# Fitting a minibinder to a helix of an Arm DNA-binding domain-containing protein

The surface to be covered is essentially one face of a helix, plus an arginine from a nearby loop. Glutamates and a lysine mark one end, leucine and valine sit near the middle, and a tyrosine lies among basic residues toward the other end. It belongs to our target, an Arm DNA-binding domain-containing protein from Bacteroidota.

Target sequence: MLEKSFGLLYYLKQTKNQKNENRYIYLRITVDGERREISTKRQWISDQWNAQLGRTTGISEEAKELHSYLDLVSVKVYRAKTKLLEDNKPVTAENIKDVLIGKDEKKFHHGSISTS

Starting minibinder, 91 residues: MREIFRRLLDEFGRELAYAPIPVRRRAEKSHFELVAASGELSEEEKEDVREEILYLRVRAEIAGPGGRPLTPEERARARAEARRELEALRQ

Modelled complex:
Amino acid sequence: MLEKSFGLLYYLKQTKNQKNENRYIYLRITVDGERREISTKRQWISDQWNAQLGRTTGISEEAKELHSYLDLVSVKVYRAKTKLLEDNKPVTAENIKDVLIGKDEKKFHHGSISTS
Amino acid sequence: MREIFRRLLDEFGRELAYAPIPVRRRAEKSHFELVAASGELSEEEKEDVREEILYLRVRAEIAGPGGRPLTPEERARARAEARRELEALRQ
Repeated sequence: MLEKSFGLLYYLKQTKNQKNENRYIYLRITVDGERREISTKRQWISDQWNAQLGRTTGISEEAKELHSYLDLVSVKVYRAKTKLLEDNKPVTAENIKDVLIGKDEKKFHHGSISTS
Repeated sequence: MREIFRRLLDEFGRELAYAPIPVRRRAEKSHFELVAASGELSEEEKEDVREEILYLRVRAEIAGPGGRPLTPEERARARAEARRELEALRQ
């Protein structure tokens, strides 16, 4: 019953040739040293990003909307983690990513557990 | 209400029960900050959205881990609690 490390980091994807530009925001999911990355499909200009906090330095409505969106993504990550635990599947970065993108998870079959 | 707020609230309500309390509170705070910064909502609309954010969080607390449908009585309690919390914030 050892607890596994679990971390979420939002970061700007690096580009080889450009310094101050809009860059895509990615989510890094780390579980016991295994890393997987997912695009949030949102962008932000690199000079207004705090890499340590994984958030913008901005105070505009757009910056706050982004923070609201990223925090919702974090909530969805925890739903994916809970689903894996309920299904007795390993909580790995790959499995969490697969749940988030819908790659390998199936809906309940007919005869669902009494939920509503 | 603006479509982006509606979409965010719908997703927030569906997902919130699965998150640990600190994550729920961070998301609530960021949503409140967005409402406060909105240039397109009237002050009355901002209060309506704030009430909905609080209502959804209280619903998630009543529903527990994994979420479950609430009875009409439980929904009414959640709404009343949200209104009480909103009033406290106005102080």

The binder's first helix meets target residues L72, K76, R79 and T82, the following loop lies over target V75 and Y78, and the second helix runs back toward target E61. All structures and changes in binding described here come from computation, not from measurement. Each candidate is made from, and compared with, the best design so far, called the template. Mutated positions always belong to the binder.

## A to E at position 37

This mutation is computed to be strongly unfavorable. In the template, A37 on the second helix rests against target E61 and K64; with glutamate, no reliable binding pose emerges. A longer, negative side chain probably crowds this spot and repels E61.

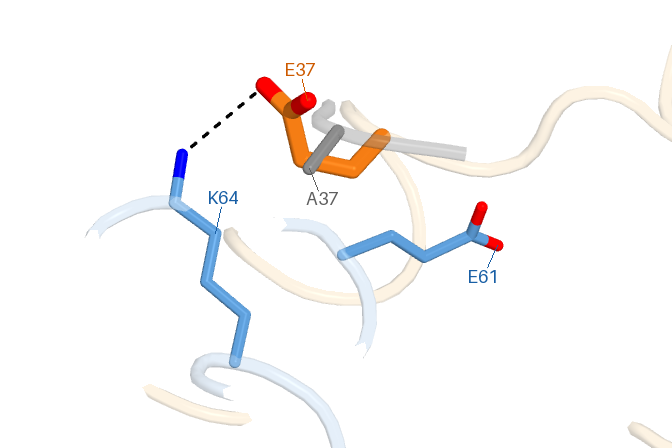
A to E at position 37 beside target E61 and K64, with the old side chain gray, the new one orange and target residues blue. Here and below, any dashes link polar atoms that lie close in one sampled model; the text goes by what most predictions agree on, which may be fewer bonds.

## E to D at position 11

The computed effect is neutral, and the template stays. E11 on the first helix touches target L72 and forms a salt bridge with target K76. Aspartate, one methylene shorter, gives up L72 but keeps the bridge, suggesting that charge matters more than reach.

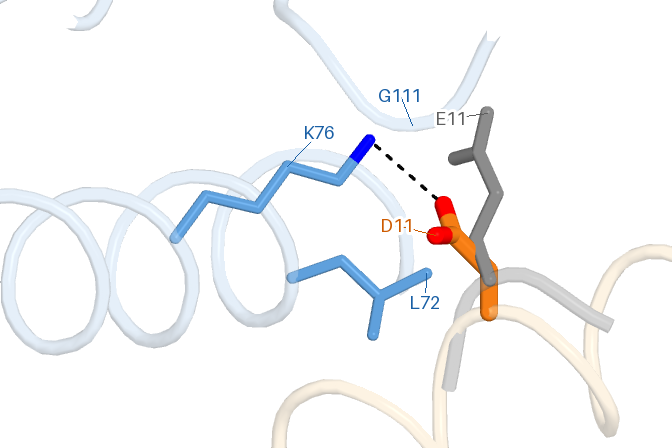
E to D at position 11, with target L72, K76 and G111.

## R to N at position 26

This candidate is computed to be highly unfavorable. R26 on the second helix lies against target D71, although near the like charge of target R55. Asparagine leaves the binder without a dependable placement, perhaps because a long, positive side chain beside D71 is worth more than relief from R55.

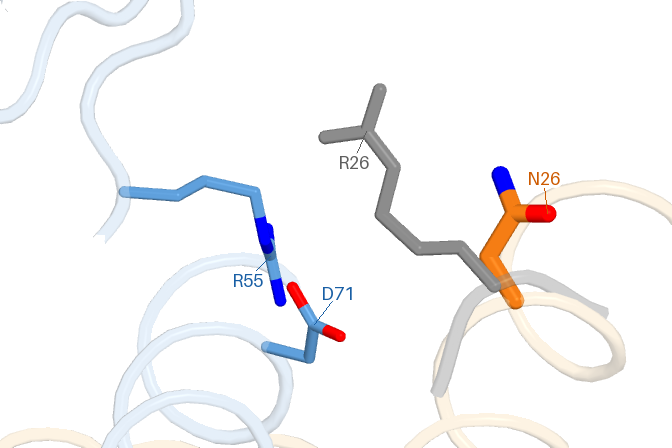
R to N at position 26, overlaid on the template's pose, with target R55 and D71.

## A to E at position 80

Here the mutation is computed to be favorable, and E80 enters the template. Neither residue makes lasting contact with the target from this site on the fourth helix. Elsewhere, binder H31 loses its hydrogen bond to target S68. The contacts do not explain the gain.

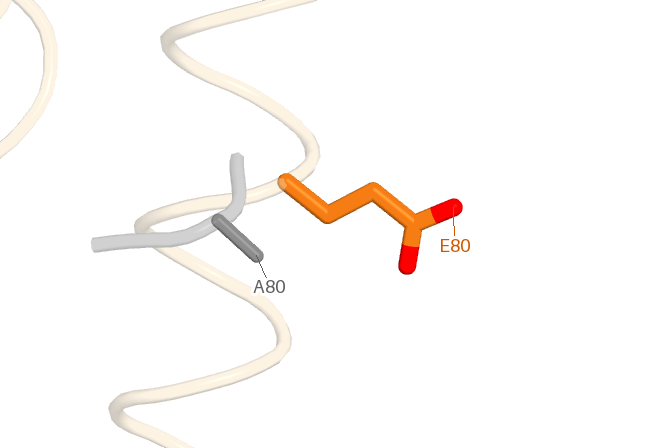
A to E at position 80, with no target residue close enough to draw.

## E to A at position 87

The result is computed to be strongly unfavorable. E87, also on the fourth helix, has no persistent partner on the target, yet with alanine the docking becomes uncertain. An effect on the binder's fold or net charge is possible, but the contacts offer no explanation.

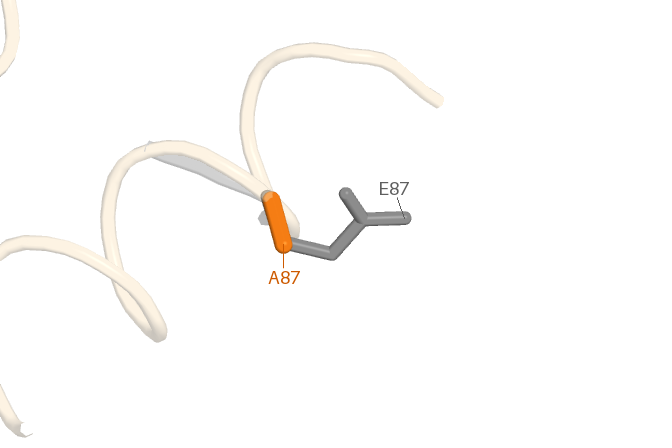
E to A at position 87, overlaid on the template's pose, with no target residue nearby.

## E to Y at position 15 and Y to E at position 18

Together, these first-helix mutations are computed to be unfavorable. Y15 still lies against target K76 and R79 but lacks the salt bridge that E15 makes to R79. E18 keeps the tyrosine's contacts with target R79 and T82 while bringing negative charge near target E86. Either change could be responsible.

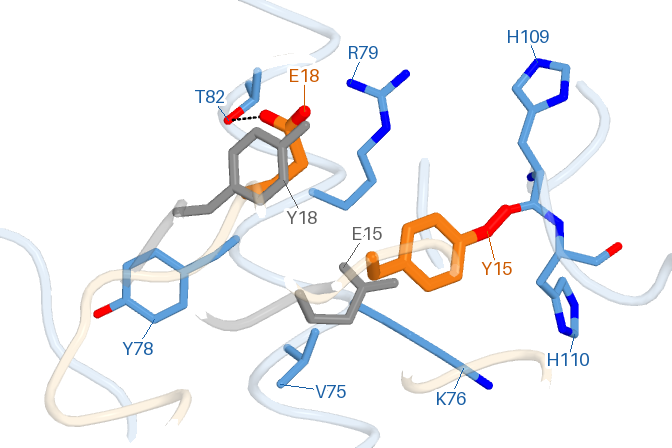
E to Y at position 15 and Y to E at position 18, with target residues including K76, R79 and T82.

## E to K at position 15

Reversing this charge is computed to be very unfavorable. E15 sits against target V75, K76 and R79, pairing with the arginine, whereas the lysine candidate has no trustworthy pose. Repulsion from the two basic target residues is the likely cause.

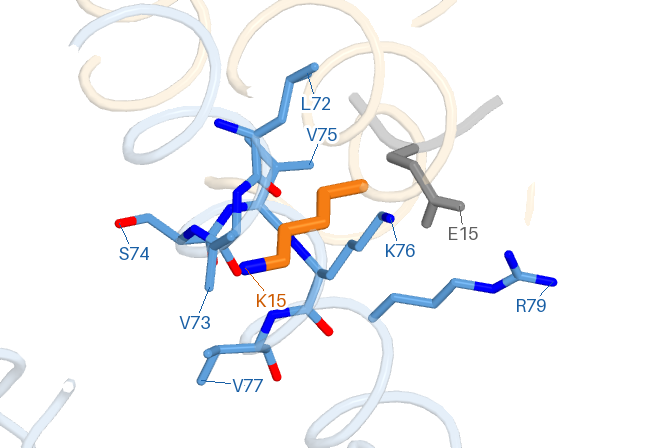
E to K at position 15, overlaid on the template's pose, with target residues including V75, K76 and R79.

## A to I at position 19

The larger side chain is computed to be strongly unfavorable. A19, in the loop after the first helix, nestles against target V75 and Y78; with isoleucine, the complex cannot be modelled with confidence. Although the patch is hydrophobic, it may have room for little more than a methyl group.

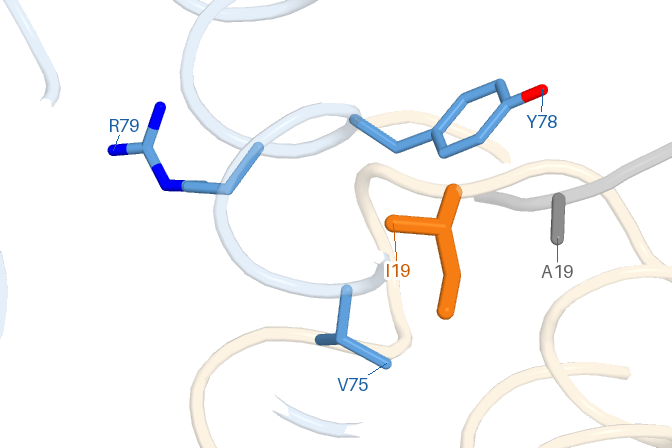
A to I at position 19, with target V75, Y78 and R79.

## E to Q at position 11

Exchanging the acid for its amide is computed to be highly unfavorable. Q11 touches target L72, but the salt bridge to target K76 disappears. Compare aspartate, which changes length, keeps the charge and is tolerated: the negative charge appears to be the useful feature.

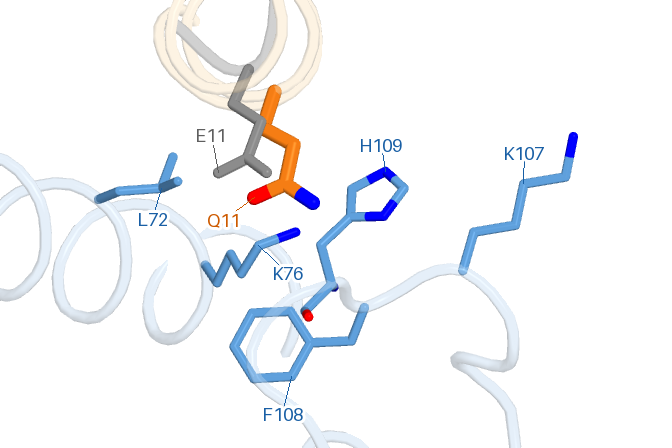
E to Q at position 11, with target residues including L72 and K76.

## H to F at position 31

This candidate is computed to be favorable and becomes the template. H31 on the second helix contacts target S68 and L72, while phenylalanine only grazes S68. The predicted gain comes with less direct contact, so the interface gives no clear reason for it.

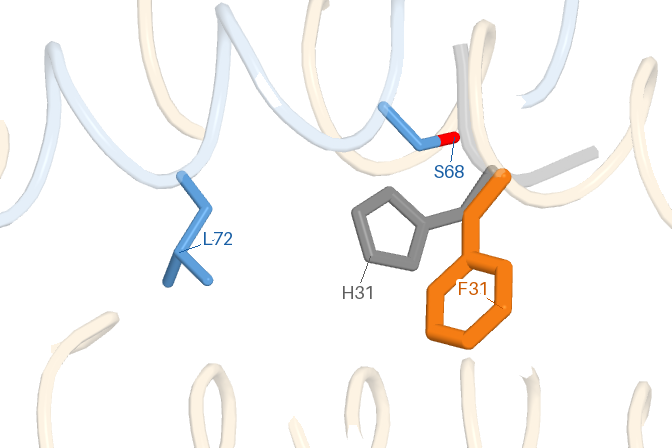
H to F at position 31, with target S68 and L72.

## A to I at position 19, with F31 present

On the updated template, this mutation is again computed to be strongly unfavorable. Binder A19 rests on target V75, and isoleucine once more yields no reliable pose. The repeat supports the idea that space under the loop is tight.

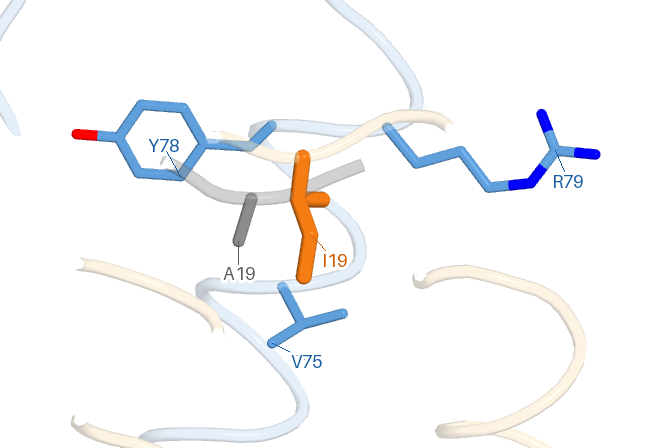
A to I at position 19 in the F31 template, with target V75, Y78 and R79.

## L to F at position 16

This change is computed to be neutral and is not kept. Both leucine and phenylalanine merely brush target V75 from the first helix. Binder A27 gains a contact with target D71, without evident benefit.

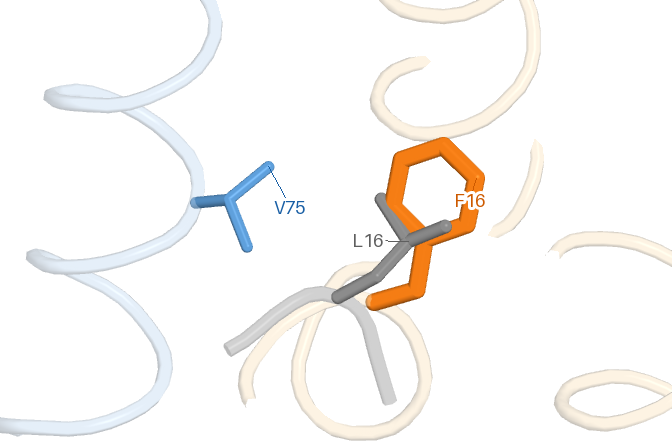
L to F at position 16, with target V75.

## L to P at position 34

Proline is computed to be very unfavorable here. L34 lies across target K64 and E65, whose side chains offer hydrocarbon stems beneath their charged tips. The candidate has no convincing placement, plausibly because it loses that packing; proline may also distort the second helix.

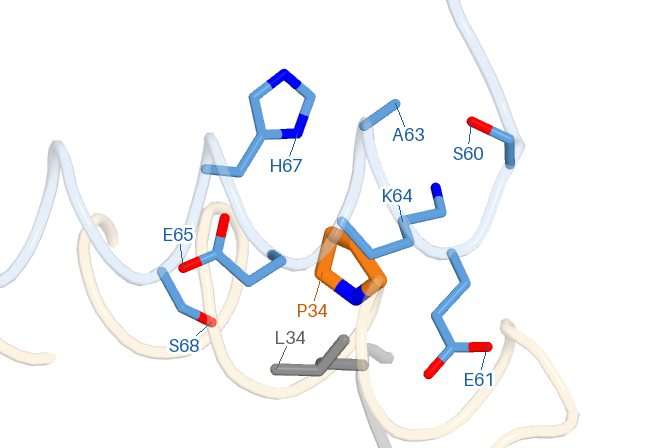
L to P at position 34, overlaid on the template's pose, with target residues including K64 and E65.

## E to L at position 11 and R to F at position 26

The pair is computed to be strongly unfavorable. In the template, E11 touches target L72 and bridges to target K76, while R26 bridges to target D71. Hydrophobic replacements can form neither salt bridge, and the pose becomes uncertain. This agrees with earlier charge removals at both sites, though the blame cannot be divided.

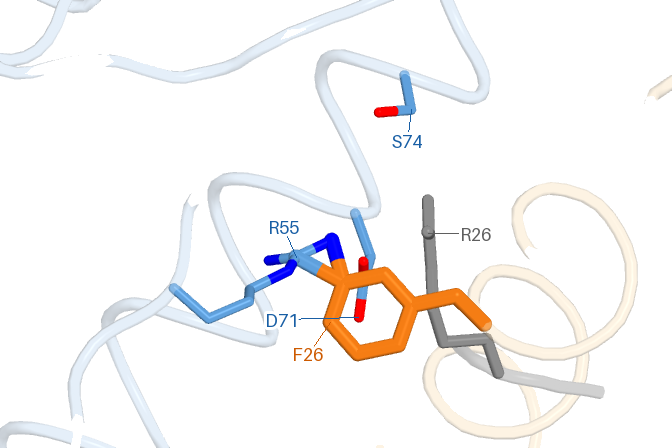
R to F at position 26, with target R55, D71 and S74.

## E to D at position 15

Shortening this acid is computed to be favorable, so D15 is carried forward. E15 contacts target V75, K76 and R79 but forms a salt bridge only with R79. Aspartate sheds the packing and bridges to both K76 and R79, apparently holding its carboxylate in a better place between them.

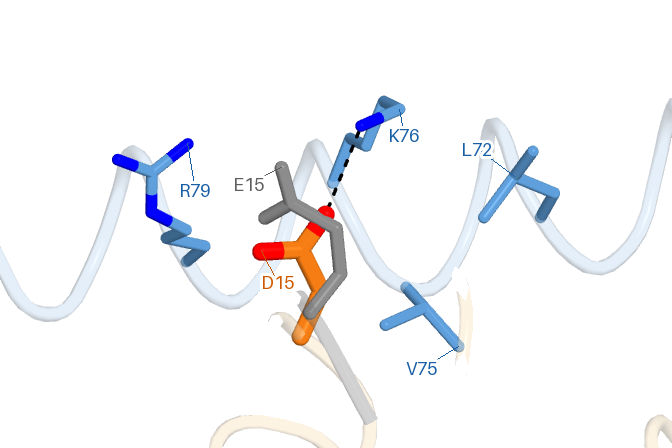
E to D at position 15, with target L72, V75, K76 and R79.

## S to L at position 30 and S to Y at position 38

These mutations are jointly computed to be highly unfavorable. S30 on the second helix hydrogen-bonds to target R55 and D71, touches target H67 and shares a backbone hydrogen bond with target S68. S38, in the following loop, hardly reaches target E61. The candidate cannot be placed reliably. Losing the small, polar S30 is a plausible cause, but neither mutation is tested alone.

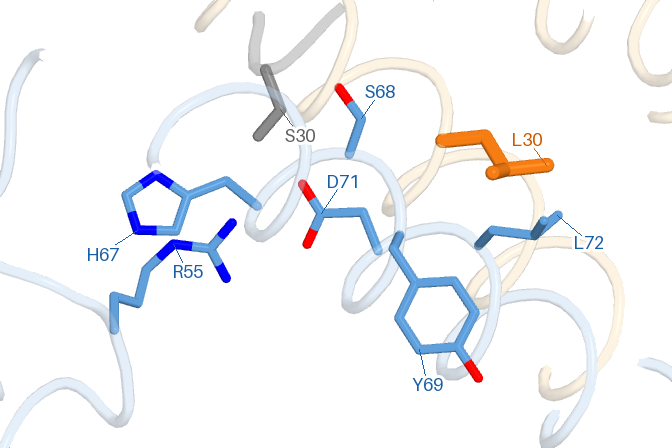
S to L at position 30, overlaid on the template's pose, with target residues including R55, H67, S68 and D71.

## F to I at position 32

The outcome is computed to be essentially unchanged, and the template keeps F32. Neither residue engages the target steadily from this second-helix site. Contacts shift elsewhere: for example, binder S30 gains target S68, while binder D15 loses its bridge to target K76. Such gains and losses may cancel.

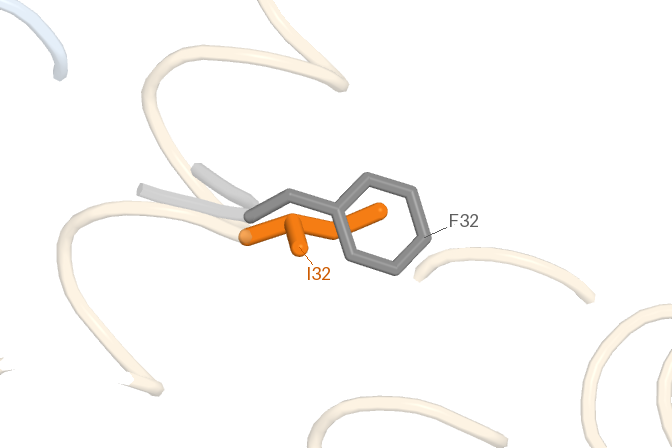
F to I at position 32, with no target residue close enough to draw.

## L to E at position 34

Glutamate is computed to be strongly unfavorable at this site. Leucine's packing against target K64 and E65 gives way to an undetermined pose. An acid might pair with K64, but it would also approach target E61 and E65. Since glutamate suits helices, this result and proline's together point to a need for hydrophobic packing.

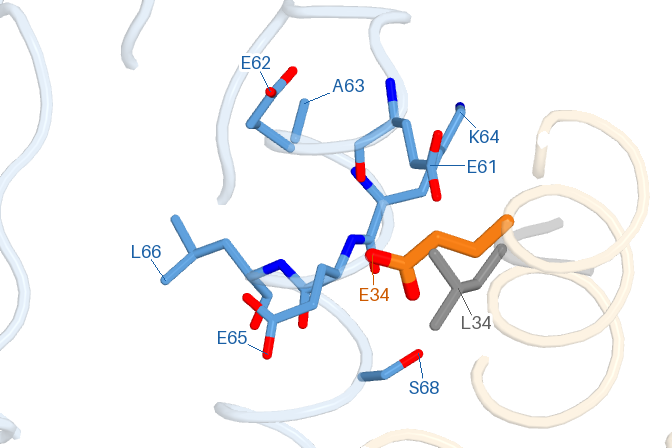
L to E at position 34, overlaid on the template's pose, with target residues including E61, K64 and E65.

## F to H at position 31 and F to I at position 32

This combination is computed to be favorable and becomes the template. Where F31 only skims target S68, the restored histidine lies against target S68 and L72. Position 32 still makes no lasting target contact. Because I32 alone is neutral on the same template, the gain seems to need H31, by itself or with I32. Phenylalanine is preferred at position 31 in an earlier template, so the choice probably depends on the surrounding sequence.

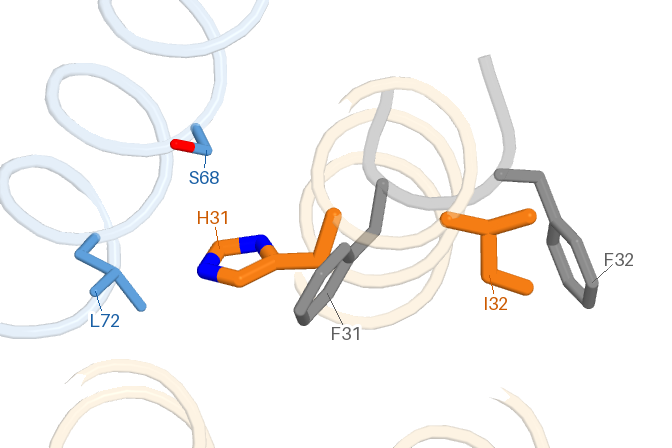
F to H at position 31 and F to I at position 32, with target S68 and L72.

## The final design and what the target wants

That last candidate is the best overall: MREIFRRLLDEFGRDLAYAPIPVRRRAEKSHIELVAASGELSEEEKEDVREEILYLRVRAEIAGPGGRPLTPEERARAREEARRELEALRQ

It carries E to D at position 15, F to I at position 32 and A to E at position 80. It is computed to be far more favorable than the start, and its interface is predicted with confidence.

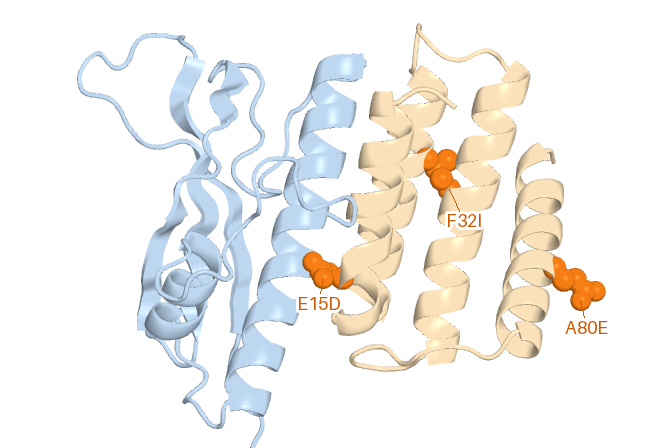
The final complex, with the target pale blue, the binder pale orange and side chains that differ from the start as orange spheres.

The predictions favor acidic residues facing target K76 and R79, especially aspartate at binder position 15. An acid is also preferred at position 11, although its salt bridge is not among the final contacts. Along the second helix, they favor arginine at 26 to pair with target D71, leucine at 34 against target K64 and E65, and probably a small, polar serine at 30. Histidine suits position 31 alongside D15 and I32. Binder Y18, P20 and V23 supply packing around target Y78, R79 and T82, though none is varied alone.

The same predictions argue against enlarging A19 to isoleucine, placing acids at 34 or 37, putting proline at 34 or lysine at 15, and removing the charges at 11 and 26. Away from the interface, they favor glutamate over alanine at binder positions 80 and 87, for reasons the contacts do not reveal.